The surface this binder covered was the exposed edge of a beta strand, with neighboring helices and loops on either side. It belonged to a YigZ family protein from Chloroflexota, possibly just one domain of it. All the structures here were computed, so every effect on binding should be heard as a prediction, not a measurement.

The target sequence was: MSKPYFVPSTSTDTPHRSETEVARSRFITTVARVESVDEARKFLAKVRSAMADANHHVYAFRVGYGQSVIEGVSDDGEPTGTAGPPVLAILRGTDIGDTIIVITRYFGGTKLGTGGLVRAYSEATHIALNSLKTEQKIEKRWVGLDLPYPLYQPIKMLILDYGGTIEEETFTGEVSLMTIFPLEAIPEFEKALSDASAGRIKAVVLD

The starting design, a 67-residue minibinder, was: PREPTPEELEELRALAEELGFRLVRVDDPAEQDALAEEARELSDEYFVLKLEDEDGVSAYMVVPESQ

The two are predicted to dock like this:
Amino acid sequence: MSKPYFVPSTSTDTPHRSETEVARSRFITTVARVESVDEARKFLAKVRSAMADANHHVYAFRVGYGQSVIEGVSDDGEPTGTAGPPVLAILRGTDIGDTIIVITRYFGGTKLGTGGLVRAYSEATHIALNSLKTEQKIEKRWVGLDLPYPLYQPIKMLILDYGGTIEEETFTGEVSLMTIFPLEAIPEFEKALSDASAGRIKAVVLD
Amino acid sequence: PREPTPEELEELRALAEELGFRLVRVDDPAEQDALAEEARELSDEYFVLKLEDEDGVSAYMVVPESQ
């Protein structure tokens, strides 16, 4: 059973941004919802292009949450392990997934040392995540139904009552429906469907 | 551990090909950590698919070629 998790409310078009300063270096943290590695990498390229004069664009991302997570991480020229890994560690400690964090550094003339860098990147990440607006991810599944014509209207109402939407209808010798439901609604819908059809109609849940 | 979907594997394979990296399945956490450390020394970036179920955690890692 996957745990519920949260995602940034902001898209790659309107990312969340915050800024910190340590030892005269500026750290600009940009956070966005990304649902694939490709989307994460495209967003990173956008940030790098927008701030092309920066010294570093450190990142960490987690796509997914719980049972299946794809992570990517980079120090982008900072000393090994001082930037990206601290960001990733903080993100791992949250219930937030589908997220890329890019931290852009403008060097301010004062060296921080490795311990100082770890603390600076960690602080920037905490500040960004503390102000990040999130929303709960609603997992959905495709549900296929084949039903006799007399049950079309009652079952259509039942689908709507349990939060389903009908995406495709095919009318042949019977009615075939392709629907989409919130994952958490499916057990109750299946029970209601069985009750309404005397067990004769089975939902096919597609993974 | 949970098996990856064909889509998850294909995404990682495509990424590895694009970067000139290798895709490695690693079930042992100690080996995962060692490979991650090596990857950080060889490149600024690497990627990990982590898969978990009641029996444990495994990883598919996209990492630079070793010398």

The binder laid its second strand, Glu45 to Glu52, along target residues Gln67 to Val73, pairing backbone to backbone. Along that strand, binder Phe47 rested on target Phe61 and Gly72, and binder Leu49 on target Ile70. The binder's first helix reached the target's Val37 and Arg41, and its second helix reached Thr80. Each trial was made on the best design so far, which I'll call the template, and compared with it.

The first trial combined Glu18Ile, Asp44Asn and Lys50Asp, and it ranked far worse. In the template, binder Glu18 formed a salt bridge with target Arg41, Asp44 hydrogen-bonded to the target's Ser74, Asp75 and Gly77, and Lys50 paired with the backbone of target Val69. The variant had no reliable placement on the target, so there were no new contacts to read, and no one swap could be blamed.

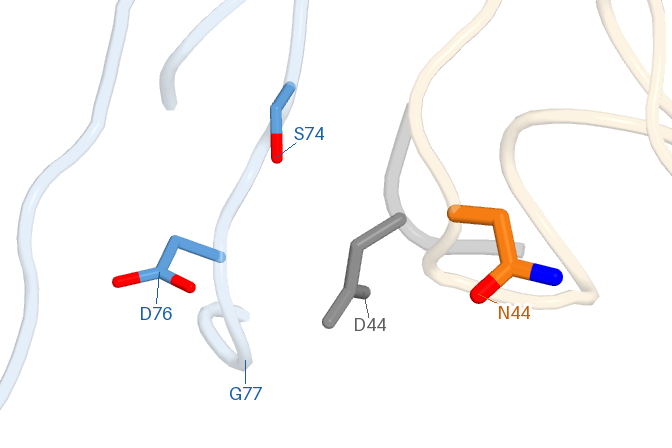
Asp44Asn is shown near target Ser74, Asp76 and Gly77, with the old side chain in gray, the new one in orange and the target's residues in blue. Only one of the repeated predictions is pictured each time, with dashes for its possible hydrogen bonds; the discussion ignores those that don't recur across predictions.

The second trial, Val48Ala alone, gave a much poorer predicted binder. Binder Val48 sat in the pairing strand, its backbone bonded to target Glu71, and with alanine the complex could no longer be modeled with confidence. Alanine can make the same backbone bond, so the contacts didn't explain the loss. Valine's greater liking for strands may have mattered in this particular sequence.

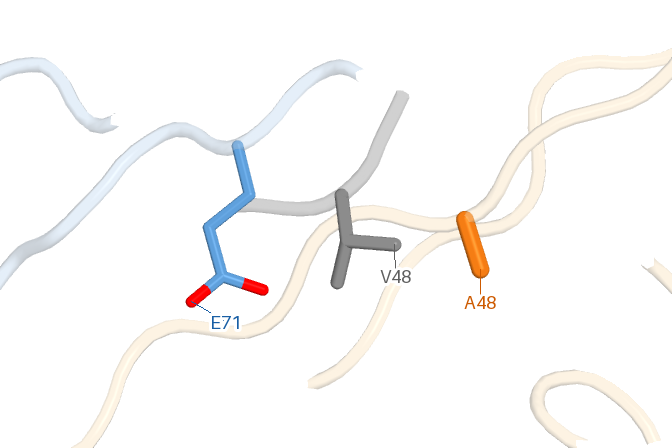
Val48Ala is shown beside target Glu71, with the variant laid onto the earlier design's pose.

Next came Leu12Phe, Leu19Met and Glu41Lys, which together ranked worse. In the binder's first helix, Phe12 reached target Ile70, where leucine had made no lasting contact, while Met19 lost leucine's faint touch on target Arg41. In the second helix, Lys41 only grazed target Thr80, as glutamate had. The set gained a hydrophobic contact and still fell behind, for reasons the contacts left open.

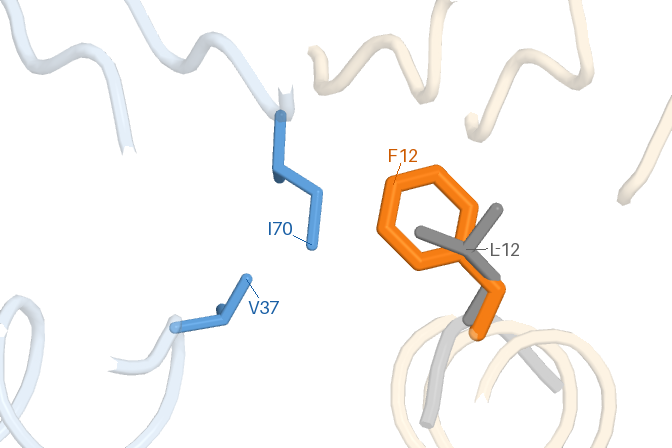
Leu12Phe is shown with target Val37 and Ile70.

Arg40Lys, the fourth trial, was expected to hurt binding. This residue in the binder's second helix had leaned on target Thr80 as arginine, and as lysine it lay against Pro85. The charge was unchanged, so perhaps lysine's shape suited the spot less well. The starting design remained the template.

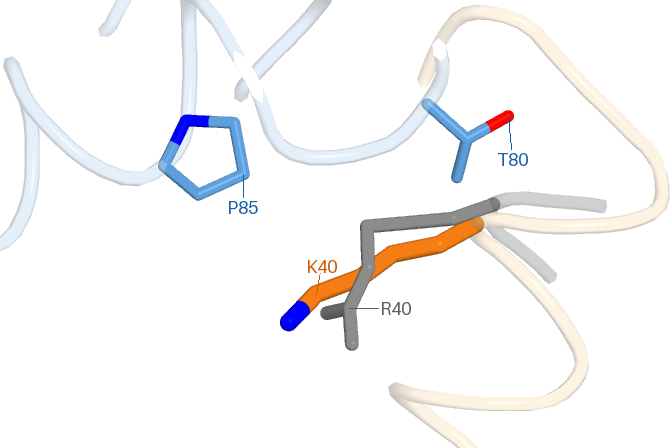
Arg40Lys is shown with target Thr80 and Pro85.

In the fifth trial, Arg2Lys ranked better. Arg2, in the loop at the binder's N-terminus, had hydrogen-bonded to target Ser68, whereas lysine rested against Gln67. Why that trade should pay wasn't obvious, although binder Glu8 also offered Ser68 a hydrogen bond, which may have made arginine's dispensable. Lys2 went into the template.

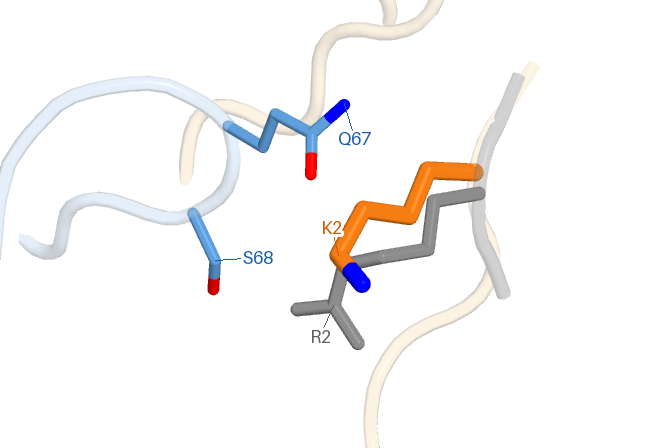
Arg2Lys is shown with target Gln67 and Ser68.

The sixth trial brought together Glu11Gln, Asp44Gly and Val48Ala, and the result was a better predicted binder. Gln11, in the binder's first helix, kept the hydrogen bond to the backbone of target Val37 and added contact with Ser36. Nearby, binder Leu15 now touched Val37 too. In the loop before the pairing strand, Gly44 kept the backbone bonds to target Ser74 and Asp75. It gave up the bond to Gly77, but it also removed a negative charge that had pressed against target Asp76, plausibly a relief.

Ala48 held the usual backbone bond to target Glu71. So the very swap that had fared badly alone was accommodated in this company, a reminder that an effect can depend on the surrounding sequence. I couldn't divide the credit among the three, and all were carried forward.

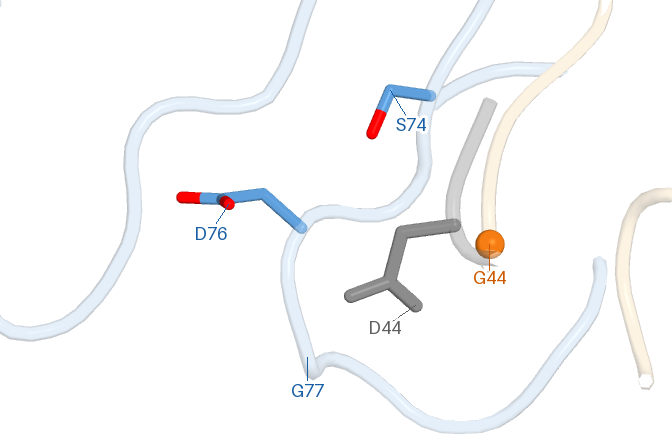
Asp44Gly is shown with target Ser74, Asp76 and Gly77.

The seventh trial, Arg40Leu, was expected to help. By now binder Arg40 lay against target Pro85, and leucine kept that partner. A proline ring offers a nonpolar surface, so a compact hydrophobic side chain probably suited it better than a long charged one. That reading also fitted the earlier result with lysine. Leu40 joined the template.

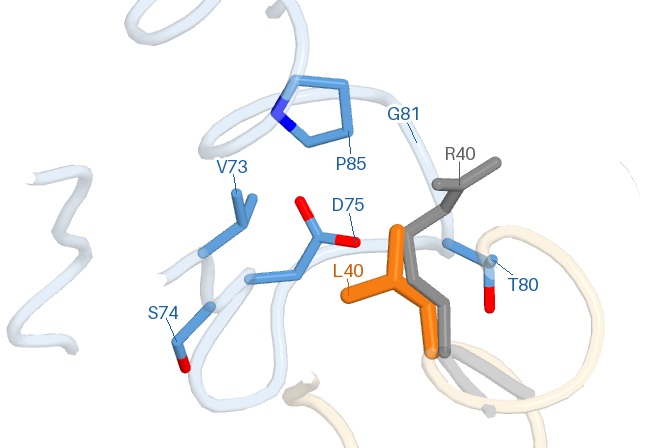
Arg40Leu is shown among target Val73, Ser74, Asp75, Thr80, Gly81 and Pro85.

Gln11Glu, Gly44Asp and Phe47Tyr made up the eighth trial, which ranked far worse. Binder Glu11 lost its hold on target Val37, and Asp44 only brushed target Val73 and Ser74, without glycine's backbone bonds. Tyr47 left the target's Phe61 and Gly72 for Val37 and Arg41, hydrogen-bonding to the arginine. Two of these swaps restored starting residues that had once made good contacts, so it was tempting to suspect that the tyrosine hydroxyl had shifted the fit. But tyrosine was never tried alone.

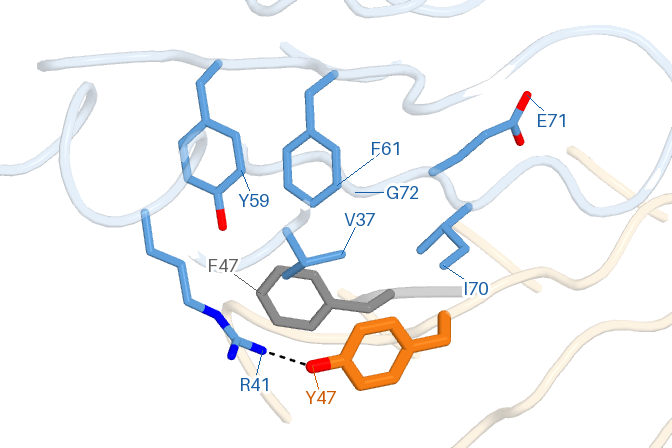
Phe47Tyr is shown among target Val37, Arg41, Tyr59, Phe61, Ile70, Glu71 and Gly72.

With Phe47Trp, the ninth trial, the ranking barely moved. Tryptophan covered target Phe61 and Gly72 just as phenylalanine had, while binder Leu15 lost its contact with target Val37. A glycine leaves open space on a strand's face, and apparently either ring could fill it. The template kept phenylalanine.

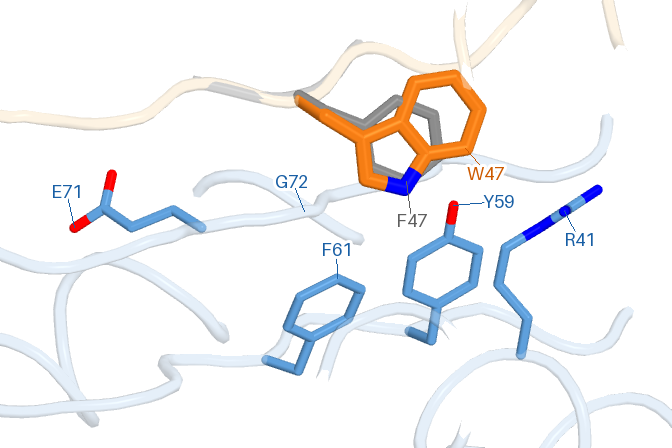
Phe47Trp is shown with target Arg41, Tyr59, Phe61, Glu71 and Gly72.

The tenth trial took Phe47Trp together with Ala48Pro and Leu49Met, and produced a far poorer predicted binder. The contacts looked much the same: binder Trp47 lay on target Phe61 and Gly72, Met49 on Ile70, and Pro48 retained a backbone bond to Glu71 while also packing against it. Since tryptophan alone had been neutral, suspicion fell on the other two swaps or on the combination. Proline lacks a backbone NH and fits poorly within a paired strand, making it the likelier cause, though that was an inference.

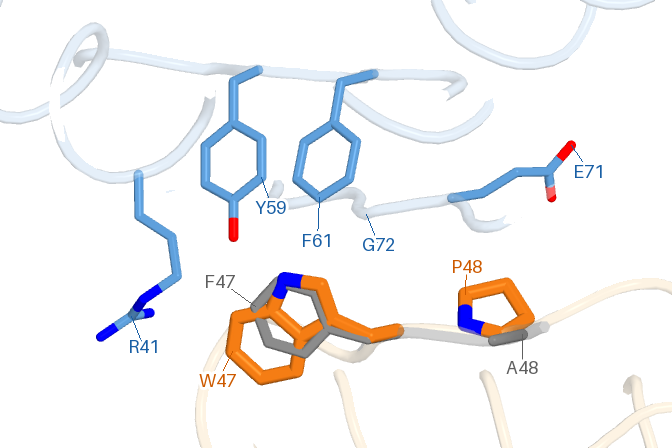
Phe47Trp and Ala48Pro are shown with target Arg41, Tyr59, Phe61, Glu71 and Gly72.

Glu41Arg, in the eleventh trial, ranked about level with the template. In the binder's second helix, both glutamate and arginine lay against target Thr80. Reversing the charge made little difference, which suggested that this contact didn't depend on it. Glutamate stayed.

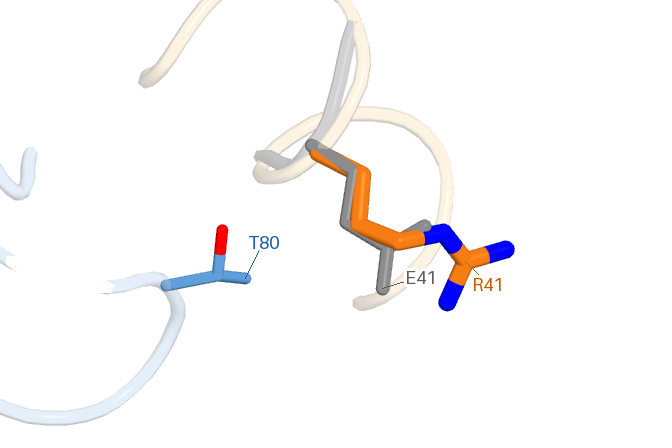
Glu41Arg is shown beside target Thr80.

The twelfth trial, Leu19Met, was expected neither to help nor to hurt. Both side chains only skimmed target Arg41 from the binder's first helix, so there was probably little at stake. Methionine had also been in the third trial's set, but alone in this template it showed no cost. It wasn't adopted.

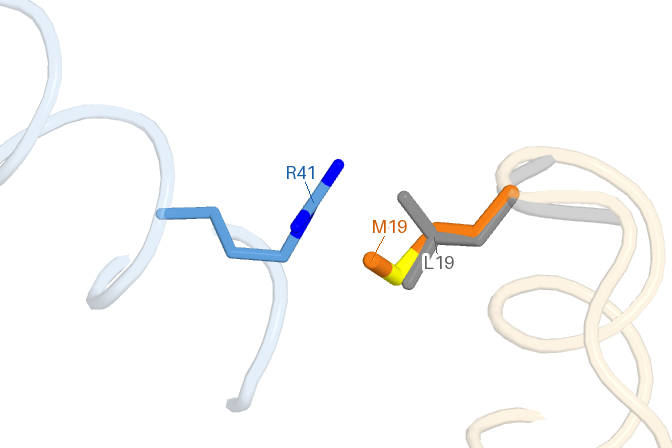
Leu19Met is shown beside target Arg41.

For the thirteenth trial the swap was Glu37Met, and predicted binding stayed about the same. From the binder's second helix, methionine settled against target Thr80, which glutamate had hardly reached, and binder Glu41 gained a hydrogen bond to the same threonine. These additions at the rim were apparently worth little, and the template stood.

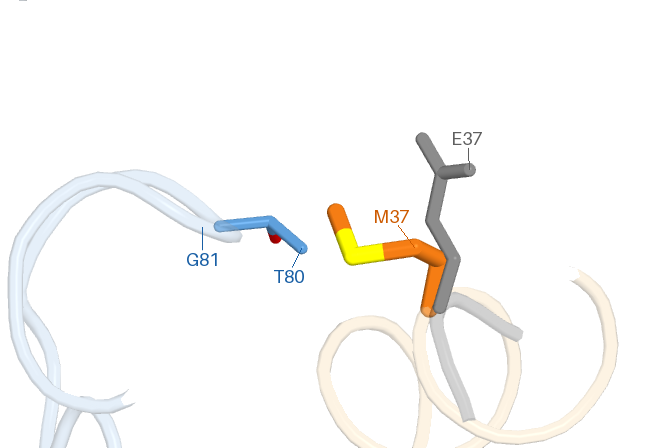
Glu37Met is shown with target Thr80 and Gly81.

Lys50Arg, the fourteenth trial, left the ranking essentially unchanged. Either residue in the binder's strand paired with the backbone of target Val69, and either put a positive charge near target Arg92. Arginine added packing on Arg92 but also approached target Arg62, so extra contact and extra repulsion may have canceled. Lysine was retained.

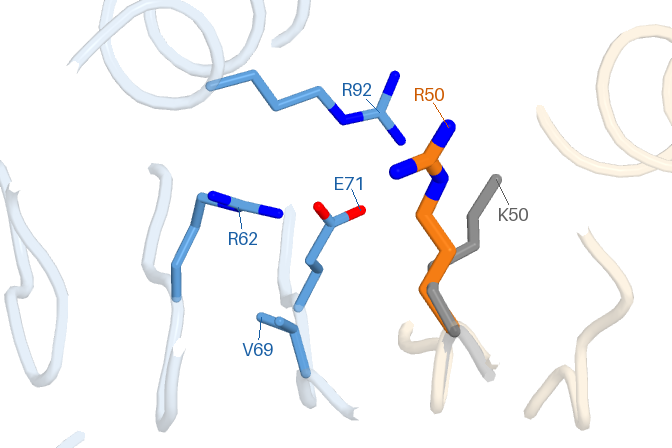
Lys50Arg is shown with target Arg62, Val69, Glu71 and Arg92.

In the fifteenth trial, Glu18Met gave a comparable predicted binder. Binder Glu18 had formed a salt bridge with target Arg41, and methionine kept only a glancing contact. Surface salt bridges compete with water and often contribute little, which may be why this one could go. The swap wasn't carried forward.

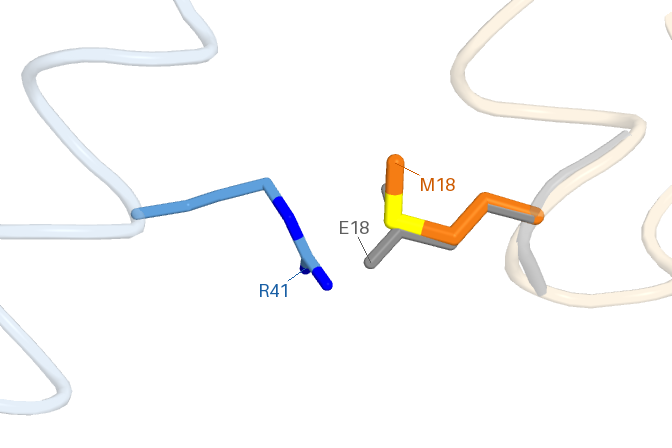
Glu18Met is shown beside target Arg41.

The best design overall was therefore the one from the seventh trial, carrying Arg2Lys, Glu11Gln, Arg40Leu, Asp44Gly and Val48Ala. It ranked far better than the start, and its interface was modeled with confidence.

Its sequence was: PKEPTPEELEQLRALAEELGFRLVRVDDPAEQDALAEEALELSGEYFALKLEDEDGVSAYMVVPESQ

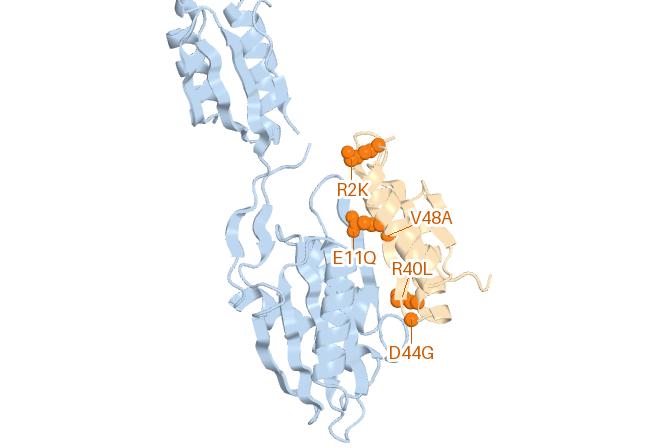
The whole final complex is shown with the target in pale blue, the binder in pale orange and the side chains that differ from the start as orange spheres.

So what did this target want? The predictions favored a binder strand whose positions 46, 48, 50 and 52 paired with target Val73, Glu71, Val69 and Gln67. On that strand, they favored phenylalanine or tryptophan at 47 over target Phe61 and Gly72, with leucine retained at 49 against Ile70. Around it, they preferred leucine at binder position 40 against target Pro85, and lysine at 2 beside Gln67. Glutamine at 11 by target Val37 and glycine at 44 near the acidic Asp76 were favored as part of a set with alanine at 48.

Binder positions 18, 19, 37 and 41 each tolerated a substitution without predicted gain, and 50 took lysine or arginine. The predictions argued against a long positive side chain at 40 and against assuming that alanine at 48 would work in any background. More tentatively, since these came only in combinations, they discouraged aspartate at 44, tyrosine at 47 and proline within the pairing strand.